# Mutating an antibody Fv against a lipoyl-binding domain

The target is a lipoyl-binding domain-containing protein, and the sequence used here may be a single domain of it.

Target sequence: MEIRLKIPKTSISSESCKLIEWYVNVGEKVCLDQPLYLIESEKAAIEVPSPVKGIILSLATIDQYYDVGTEIAVIKTEK

Starting Fv: VH: QVQLQESGAEVMKPGASVKISCKATGYTFTHYPIEWMKQRPGGGLEYIGEIRPWSGNIYYNEKFKGKATFTADTSSNTAYMQLSSLTSEDSAVYYCARLGGGDGYWGQGTTLTVSS VL: DIELTQSPATLSVTPGDSVSLSCRASQSISNHLHWYQQKSHEPPRLLIKYASTLESGIPSRFSGSGSGTDFTLSINSVETEDFGMYFCGQKYGQPATFGGGTKLEIK

The site spans strands and loops, mixing acidic target residues (E21, E28, E47, D63) with nonpolar ones (I20, P35, L38). Numbering is sequential along each chain and follows no antibody scheme.

At the start, heavy H31 and Y32 in CDR-H1 lie across target Q34, P35 and E47, while heavy R52, W54, S55 and N57 in CDR-H2 converge on target E28. In CDR-H3, the heavy G101 backbone hydrogen-bonds to target E21. Light H32 and Y50 both rest on target I20 and hydrogen-bond to target D63 and E21, respectively.

All structures and binding changes here are computed, and none is confirmed by measurement. Each mutant is built from and compared with the incumbent, the best design so far.

## Heavy T30N+R52K

When heavy T30N+R52K is introduced into the starting design, predicted binding holds about steady. Lysine keeps the arginine's salt bridge to target E28, suggesting that either cation can serve. Heavy position 30 loses a glancing contact with target Q34, and heavy S55 loses its hydrogen bond to target E28, while heavy W54 gains one to the target K29 backbone. The starting design remains the incumbent.

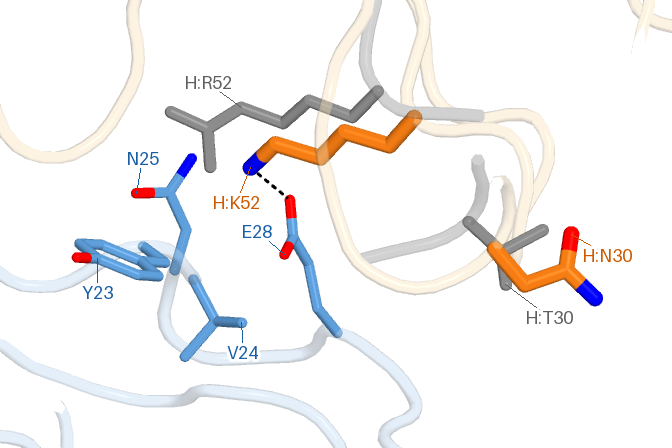
Heavy T30N+R52K near target Y23, V24, N25 and E28, with old side chains gray, new ones orange and target residues blue. Only one of the repeated predictions is pictured each time, with dashes for its possible hydrogen bonds; the description keeps to bonds found in a majority of the models.

## Heavy S55N+I58T

The heavy S55N+I58T mutant is predicted to be the weaker binder. Heavy S55 hydrogen-bonds to target E28, whereas heavy I58 has no lasting contact. The larger amide may fit poorly around that carboxylate, but the mutant cannot be placed reliably, so the cause stays open. Neither mutation is kept.

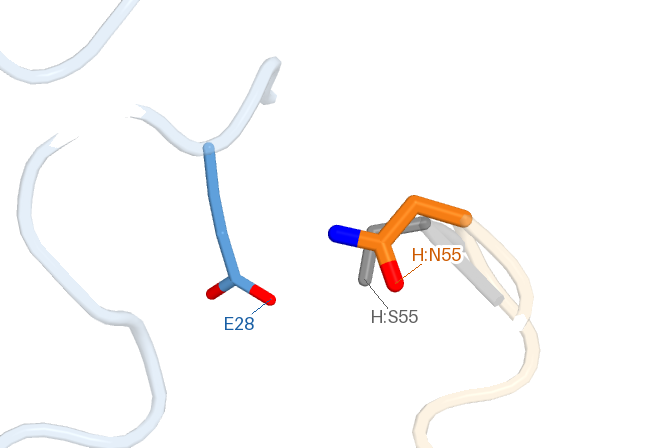
Heavy S55N beside target E28, overlaid on the incumbent's pose.

## Heavy N57K

With heavy N57K, the modelled complex seems more loosely bound. The mutation removes an amide that hydrogen-bonds to target E28, and no dependable pose shows where the lysine goes. Positive charge near this acid is apparently not enough, perhaps because lysine is too long for the spot. Asparagine stays.

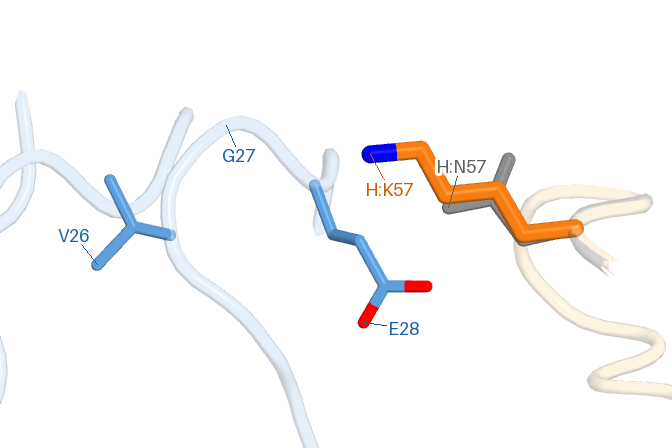
Heavy N57K near target V26, G27 and E28, overlaid on the incumbent's pose.

## Heavy R52I + light S30H

When heavy R52I + light S30H enters the incumbent, predicted binding declines. Isoleucine cannot form the salt bridge to target E28 that arginine and lysine both make, which is a plausible cause. However, the pose is uncertain, and replacing light S30, which grazes target D63, may also contribute. The pair is dropped.

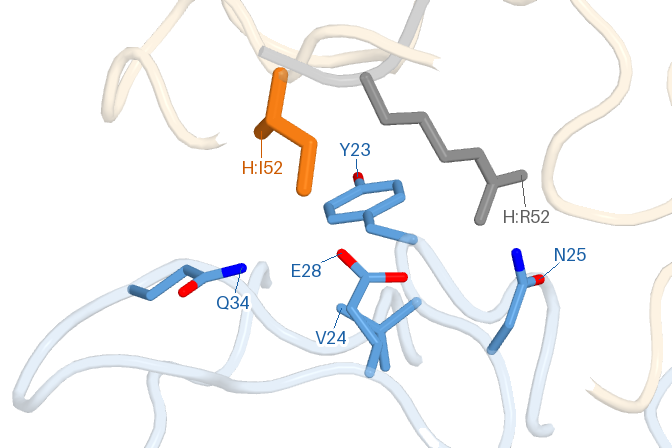
Heavy R52I with target Y23, V24, N25, E28 and Q34.

## Light H32R

The light H32R mutant is computed to bind more weakly than the incumbent. This CDR-L1 histidine lies against target I20 and hydrogen-bonds to target D63. A compact ring may combine those roles better than a long, flexible arginine, although the mutant's placement is unresolved. Histidine stays.

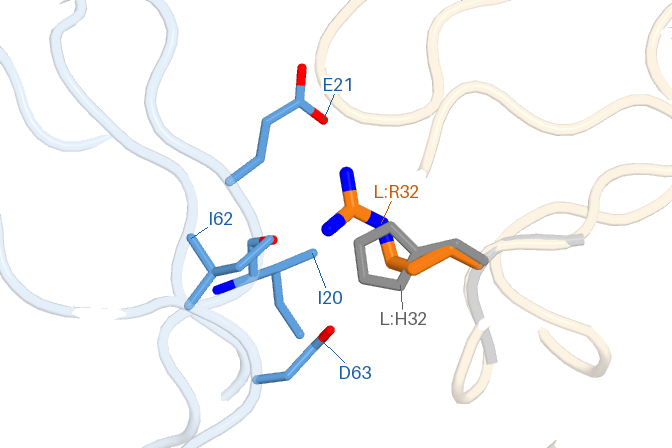
Light H32R near target I20, E21, I62 and D63, overlaid on the incumbent's pose.

## Heavy T30S+H31Y

With heavy T30S+H31Y, the modelled complex seems more tightly bound. Tyrosine keeps the histidine's contacts with target Q34 and P35 and extends to D33 on the same loop. Heavy S30 only brushes target Q34, as threonine does, and heavy R52 gains a hydrogen bond to the target Y23 backbone. Broader coverage by the larger ring is the likely benefit, though neither mutation is tested alone. This mutant becomes the incumbent.

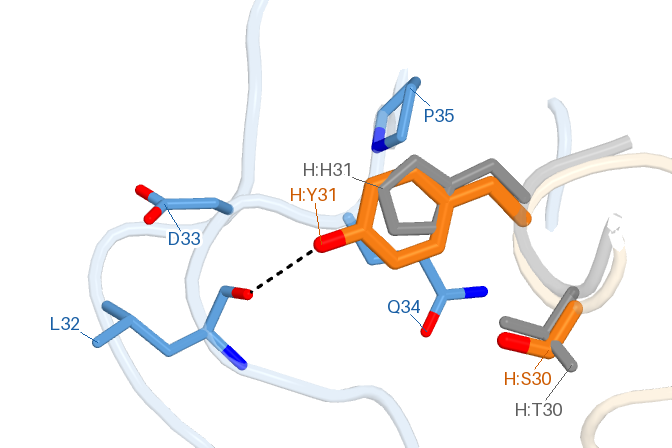
Heavy T30S+H31Y beside target L32, D33, Q34 and P35.

## Heavy Y31E + light Y92Q

When heavy Y31E + light Y92Q is introduced, predicted binding falls sharply, and no trustworthy pose emerges. Glutamate removes the ring covering target D33, Q34 and P35 and may be repelled by the aspartate. Light Y92 in CDR-L3 only skims target I62 and D63, but its share of the loss is unknown. Both tyrosines stay.

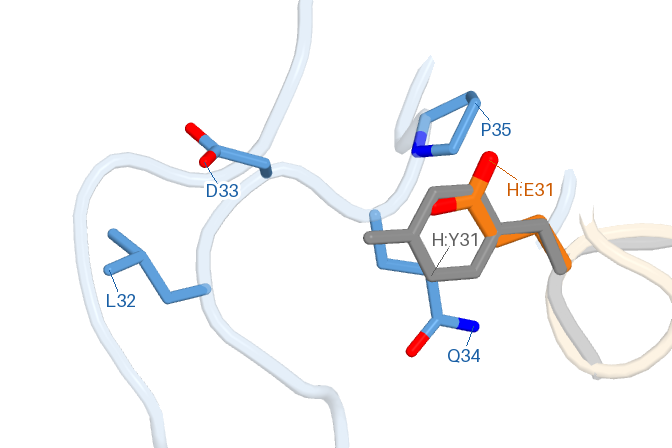
Heavy Y31E near target L32, D33, Q34 and P35, overlaid on the incumbent's pose.

## Heavy P33Q + light N31S

The heavy P33Q + light N31S mutant is predicted to be the stronger binder. The contacts do not explain why. Heavy position 33 has no persistent target contact before or after, light position 31 gives up faint contacts with target K18 and D63, and heavy R52 loses its bond to the target Y23 backbone. Both mutations pass into the new incumbent.

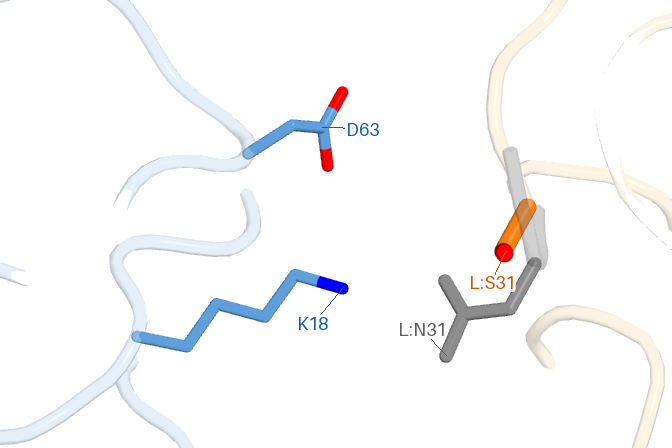
Light N31S with target K18 and D63.

## Heavy R52Q + light Y50I

With heavy R52Q + light Y50I, the modelled complex seems far more loosely bound. Neutral glutamine cannot keep the salt bridge to target E28. In CDR-L2, isoleucine lacks both the ring that covers target I20 and L38 and the hydroxyl that bonds to target E21. Either loss could matter, and the new geometry is uncertain. The incumbent stands.

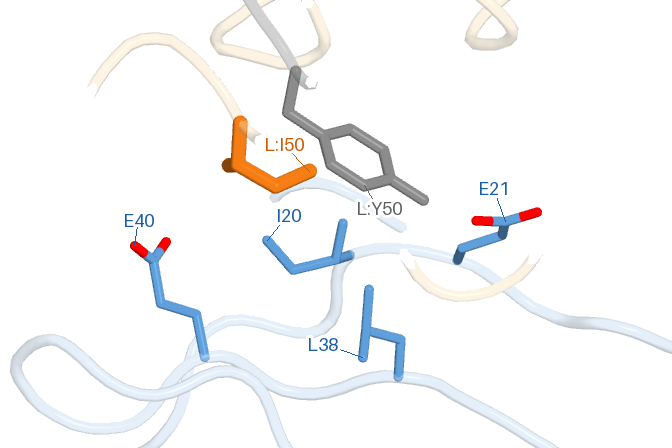
Light Y50I with target I20, E21, L38 and E40.

## Heavy S55D + light Y50N

When heavy S55D + light Y50N is introduced, predicted binding declines steeply. Aspartate puts a negative charge where serine hydrogen-bonds to target E28, and asparagine is probably too short to replace tyrosine against target I20, L38 and E21. Without a reliable pose, both explanations remain inferences. Neither mutation is kept.

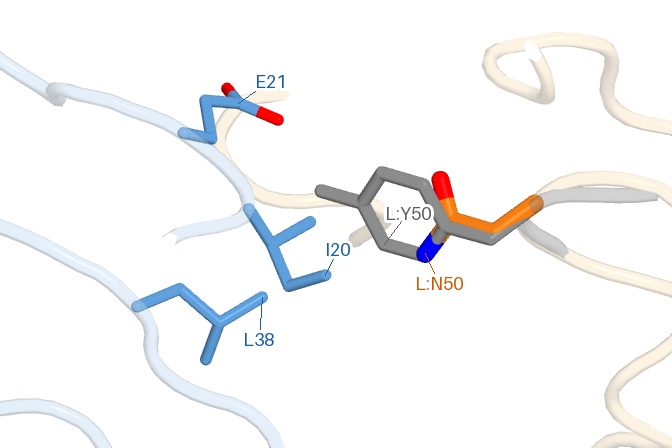
Light Y50N near target I20, E21 and L38, overlaid on the incumbent's pose.

## Heavy Y32P+G100L

The heavy Y32P+G100L mutant is predicted to be much the weaker binder. Proline loses the tyrosine's packing against target P35 and E47 and its hydrogen bond to the latter. Neighbouring heavy Y31 also leaves target D33, Q34 and P35, suggesting that CDR-H1 is disturbed. Leucine reaches target Y23 and heavy N57 engages target E28, but these gains apparently fall short. The incumbent is unchanged.

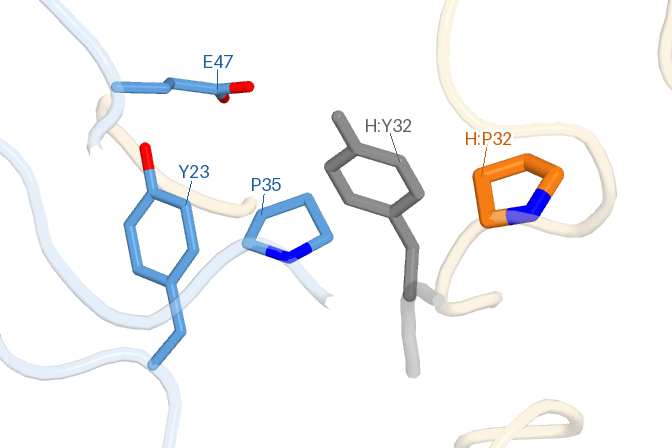
Heavy Y32P with target Y23, P35 and E47.

## Light H32R in the current incumbent

With light H32R in this newer background, the modelled complex seems far more loosely bound. Arginine keeps the hydrogen bond to the target I20 backbone, forms salt bridges to target E21 and D63, and lies against target I62 and D63. It loses the histidine's packing on target I20. That close fit may be worth more than the salt bridges, which carry a cost in shedding water. Histidine again stays.

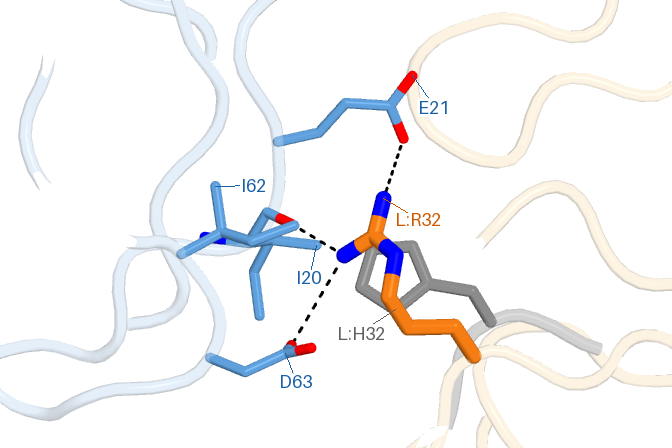
Light H32R with target I20, E21, I62 and D63.

## Heavy Y32L+G102R

When heavy Y32L+G102R is introduced, predicted binding drops heavily. Leucine only grazes target Y23 and P35 and cannot replace the tyrosine's hydrogen bond to target E47. Arginine reaches that glutamate, but adjacent heavy G101 loses its backbone bond to target E21. Both mutants lacking heavy Y32 fare badly, which points to the tyrosine, although each also alters CDR-H3. The pair is discarded.

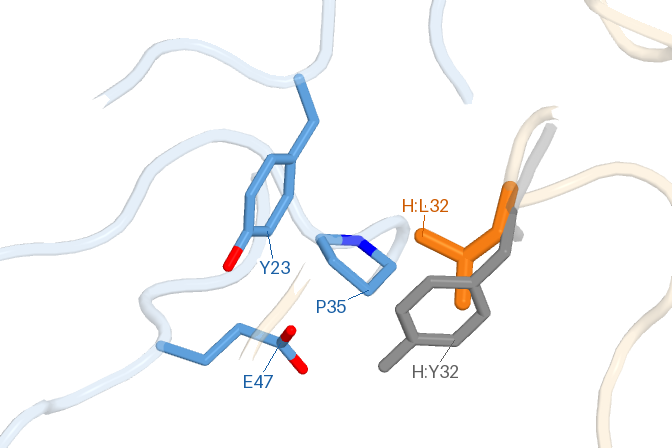
Heavy Y32L with target Y23, P35 and E47.

## Heavy G100L

The heavy G100L mutant is computed to be the stronger binder and becomes the incumbent. Glycine makes only marginal contact with target E21, whereas leucine settles against target Y23, plausibly burying nonpolar surface on its ring. Because the background is the same as for heavy Y32P+G100L, this result also implicates the proline in that earlier loss.

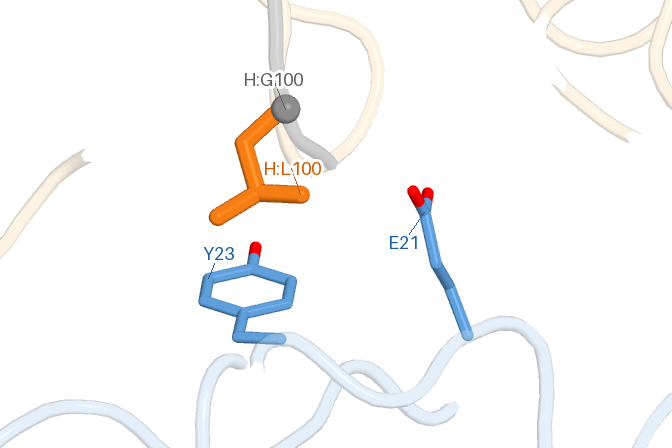
Heavy G100L with target E21 and Y23.

## Light H32V

With light H32V, the modelled complex seems much more loosely bound. Histidine packs against target I20 and D63 and hydrogen-bonds to both, while the short, nonpolar valine holds neither. New contacts from heavy Y32, light S30 and light Y92 to target Y23, D63 and I62, respectively, do not appear to compensate. Together with the arginine results, this suggests that both the shape and polarity of histidine matter. It is retained.

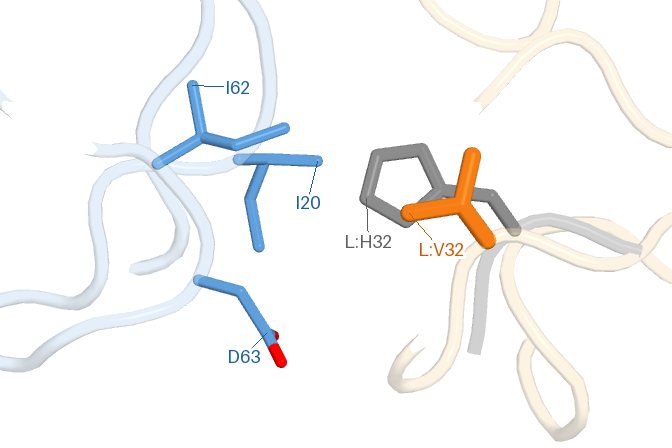
Light H32V with target I20, I62 and D63.

## Light S30D

When light S30D is introduced, predicted binding is about unchanged. Serine hydrogen-bonds to target D63 in the incumbent. Aspartate instead forms a salt bridge to target K18 while sitting against the like-charged target D63, so attraction and repulsion may roughly cancel. Serine stays.

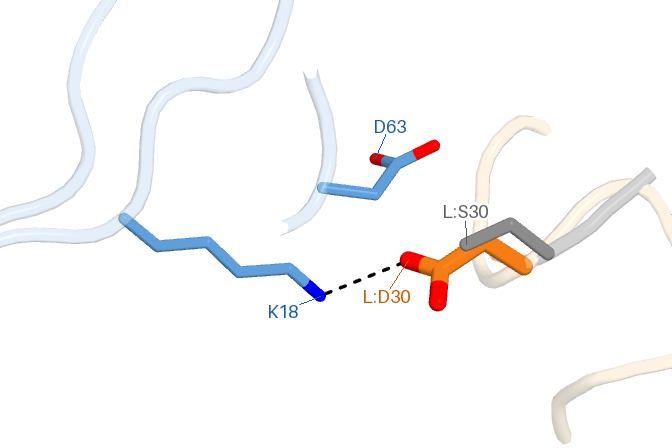
Light S30D with target K18 and D63.

## Heavy L100M

The heavy L100M mutant is predicted to be neither clearly stronger nor weaker. Methionine rests on target Y23 as leucine does, suggesting that this contact accepts different hydrophobic shapes of similar size. The incumbent keeps leucine.

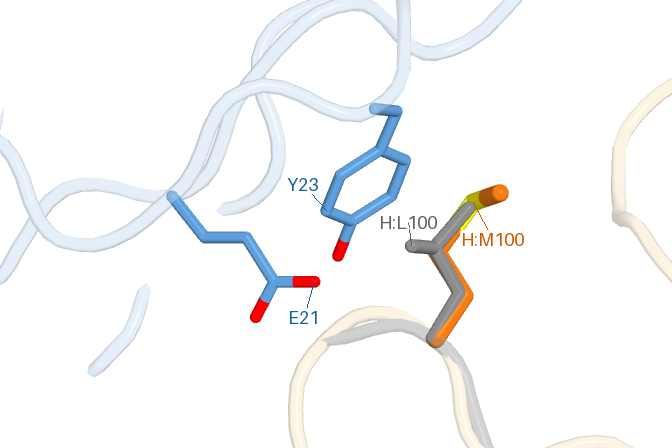
Heavy L100M with target E21 and Y23.

## Heavy L100A+G101A

With heavy L100A+G101A, the modelled complex seems far more loosely bound. Heavy A100 no longer reaches target Y23, although heavy A101 now lies against it. Heavy Y32 loses its packing on target E47, and light H32 loses its bond to the target I20 backbone. Heavy D103 also escapes the like charge of target E47, without rescuing the result. The shorter side chain, a loop shifted by replacing glycine, or both may be responsible. The pair is rejected.

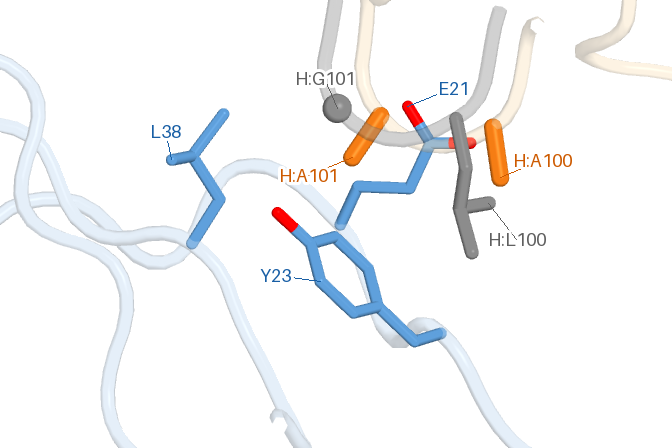
Heavy L100A+G101A with target E21, Y23 and L38.

## Heavy T30S+H31Y+P33Q+G100L + light N31S

The best design carries these mutations. It is predicted to bind far better than the start, and its interface is modelled with confidence.

Final Fv: VH: QVQLQESGAEVMKPGASVKISCKATGYTFSYYQIEWMKQRPGGGLEYIGEIRPWSGNIYYNEKFKGKATFTADTSSNTAYMQLSSLTSEDSAVYYCARLLGGDGYWGQGTTLTVSS VL: DIELTQSPATLSVTPGDSVSLSCRASQSISSHLHWYQQKSHEPPRLLIKYASTLESGIPSRFSGSGSGTDFTLSINSVETEDFGMYFCGQKYGQPATFGGGTKLEIK

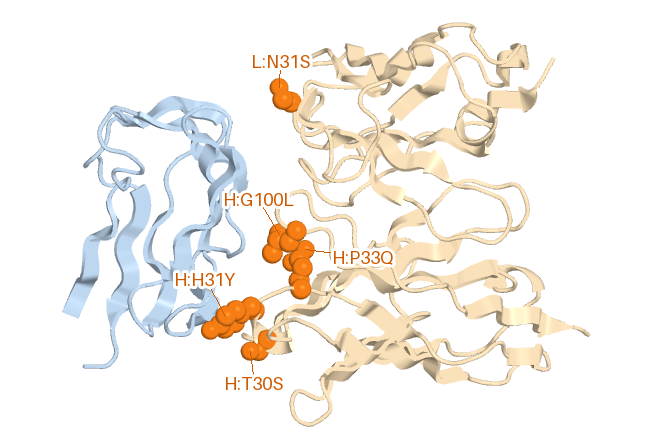
The whole final complex, with the target pale blue, the binder pale orange and side chains that differ from the start as orange spheres.

The predictions favor rings at several positions: tyrosine at heavy 31 over target D33, Q34 and P35, tyrosine at heavy 32 against target P35 and E47, and tyrosine at light 50 across target I20, L38 and E21. These preferences rest on paired mutations. Single mutations give firmer support to histidine at light 32, spanning target I20 and D63, and to leucine or methionine at heavy 100, against target Y23.

Around target E28, the models favor arginine or lysine at heavy 52, with neutral hydrogen-bond donors such as heavy W54, S55 and N57 nearby. Heavy Q33 and light S31 are favored as a pair, for reasons the contacts do not reveal.

The predictions argue against proline at heavy 32 and alanines at heavy 100 and 101 together, and probably against acids at heavy 31 or 55. Although the site is acidic, they also disfavor trading a well-placed polar residue for a long cation at heavy 57 or light 32.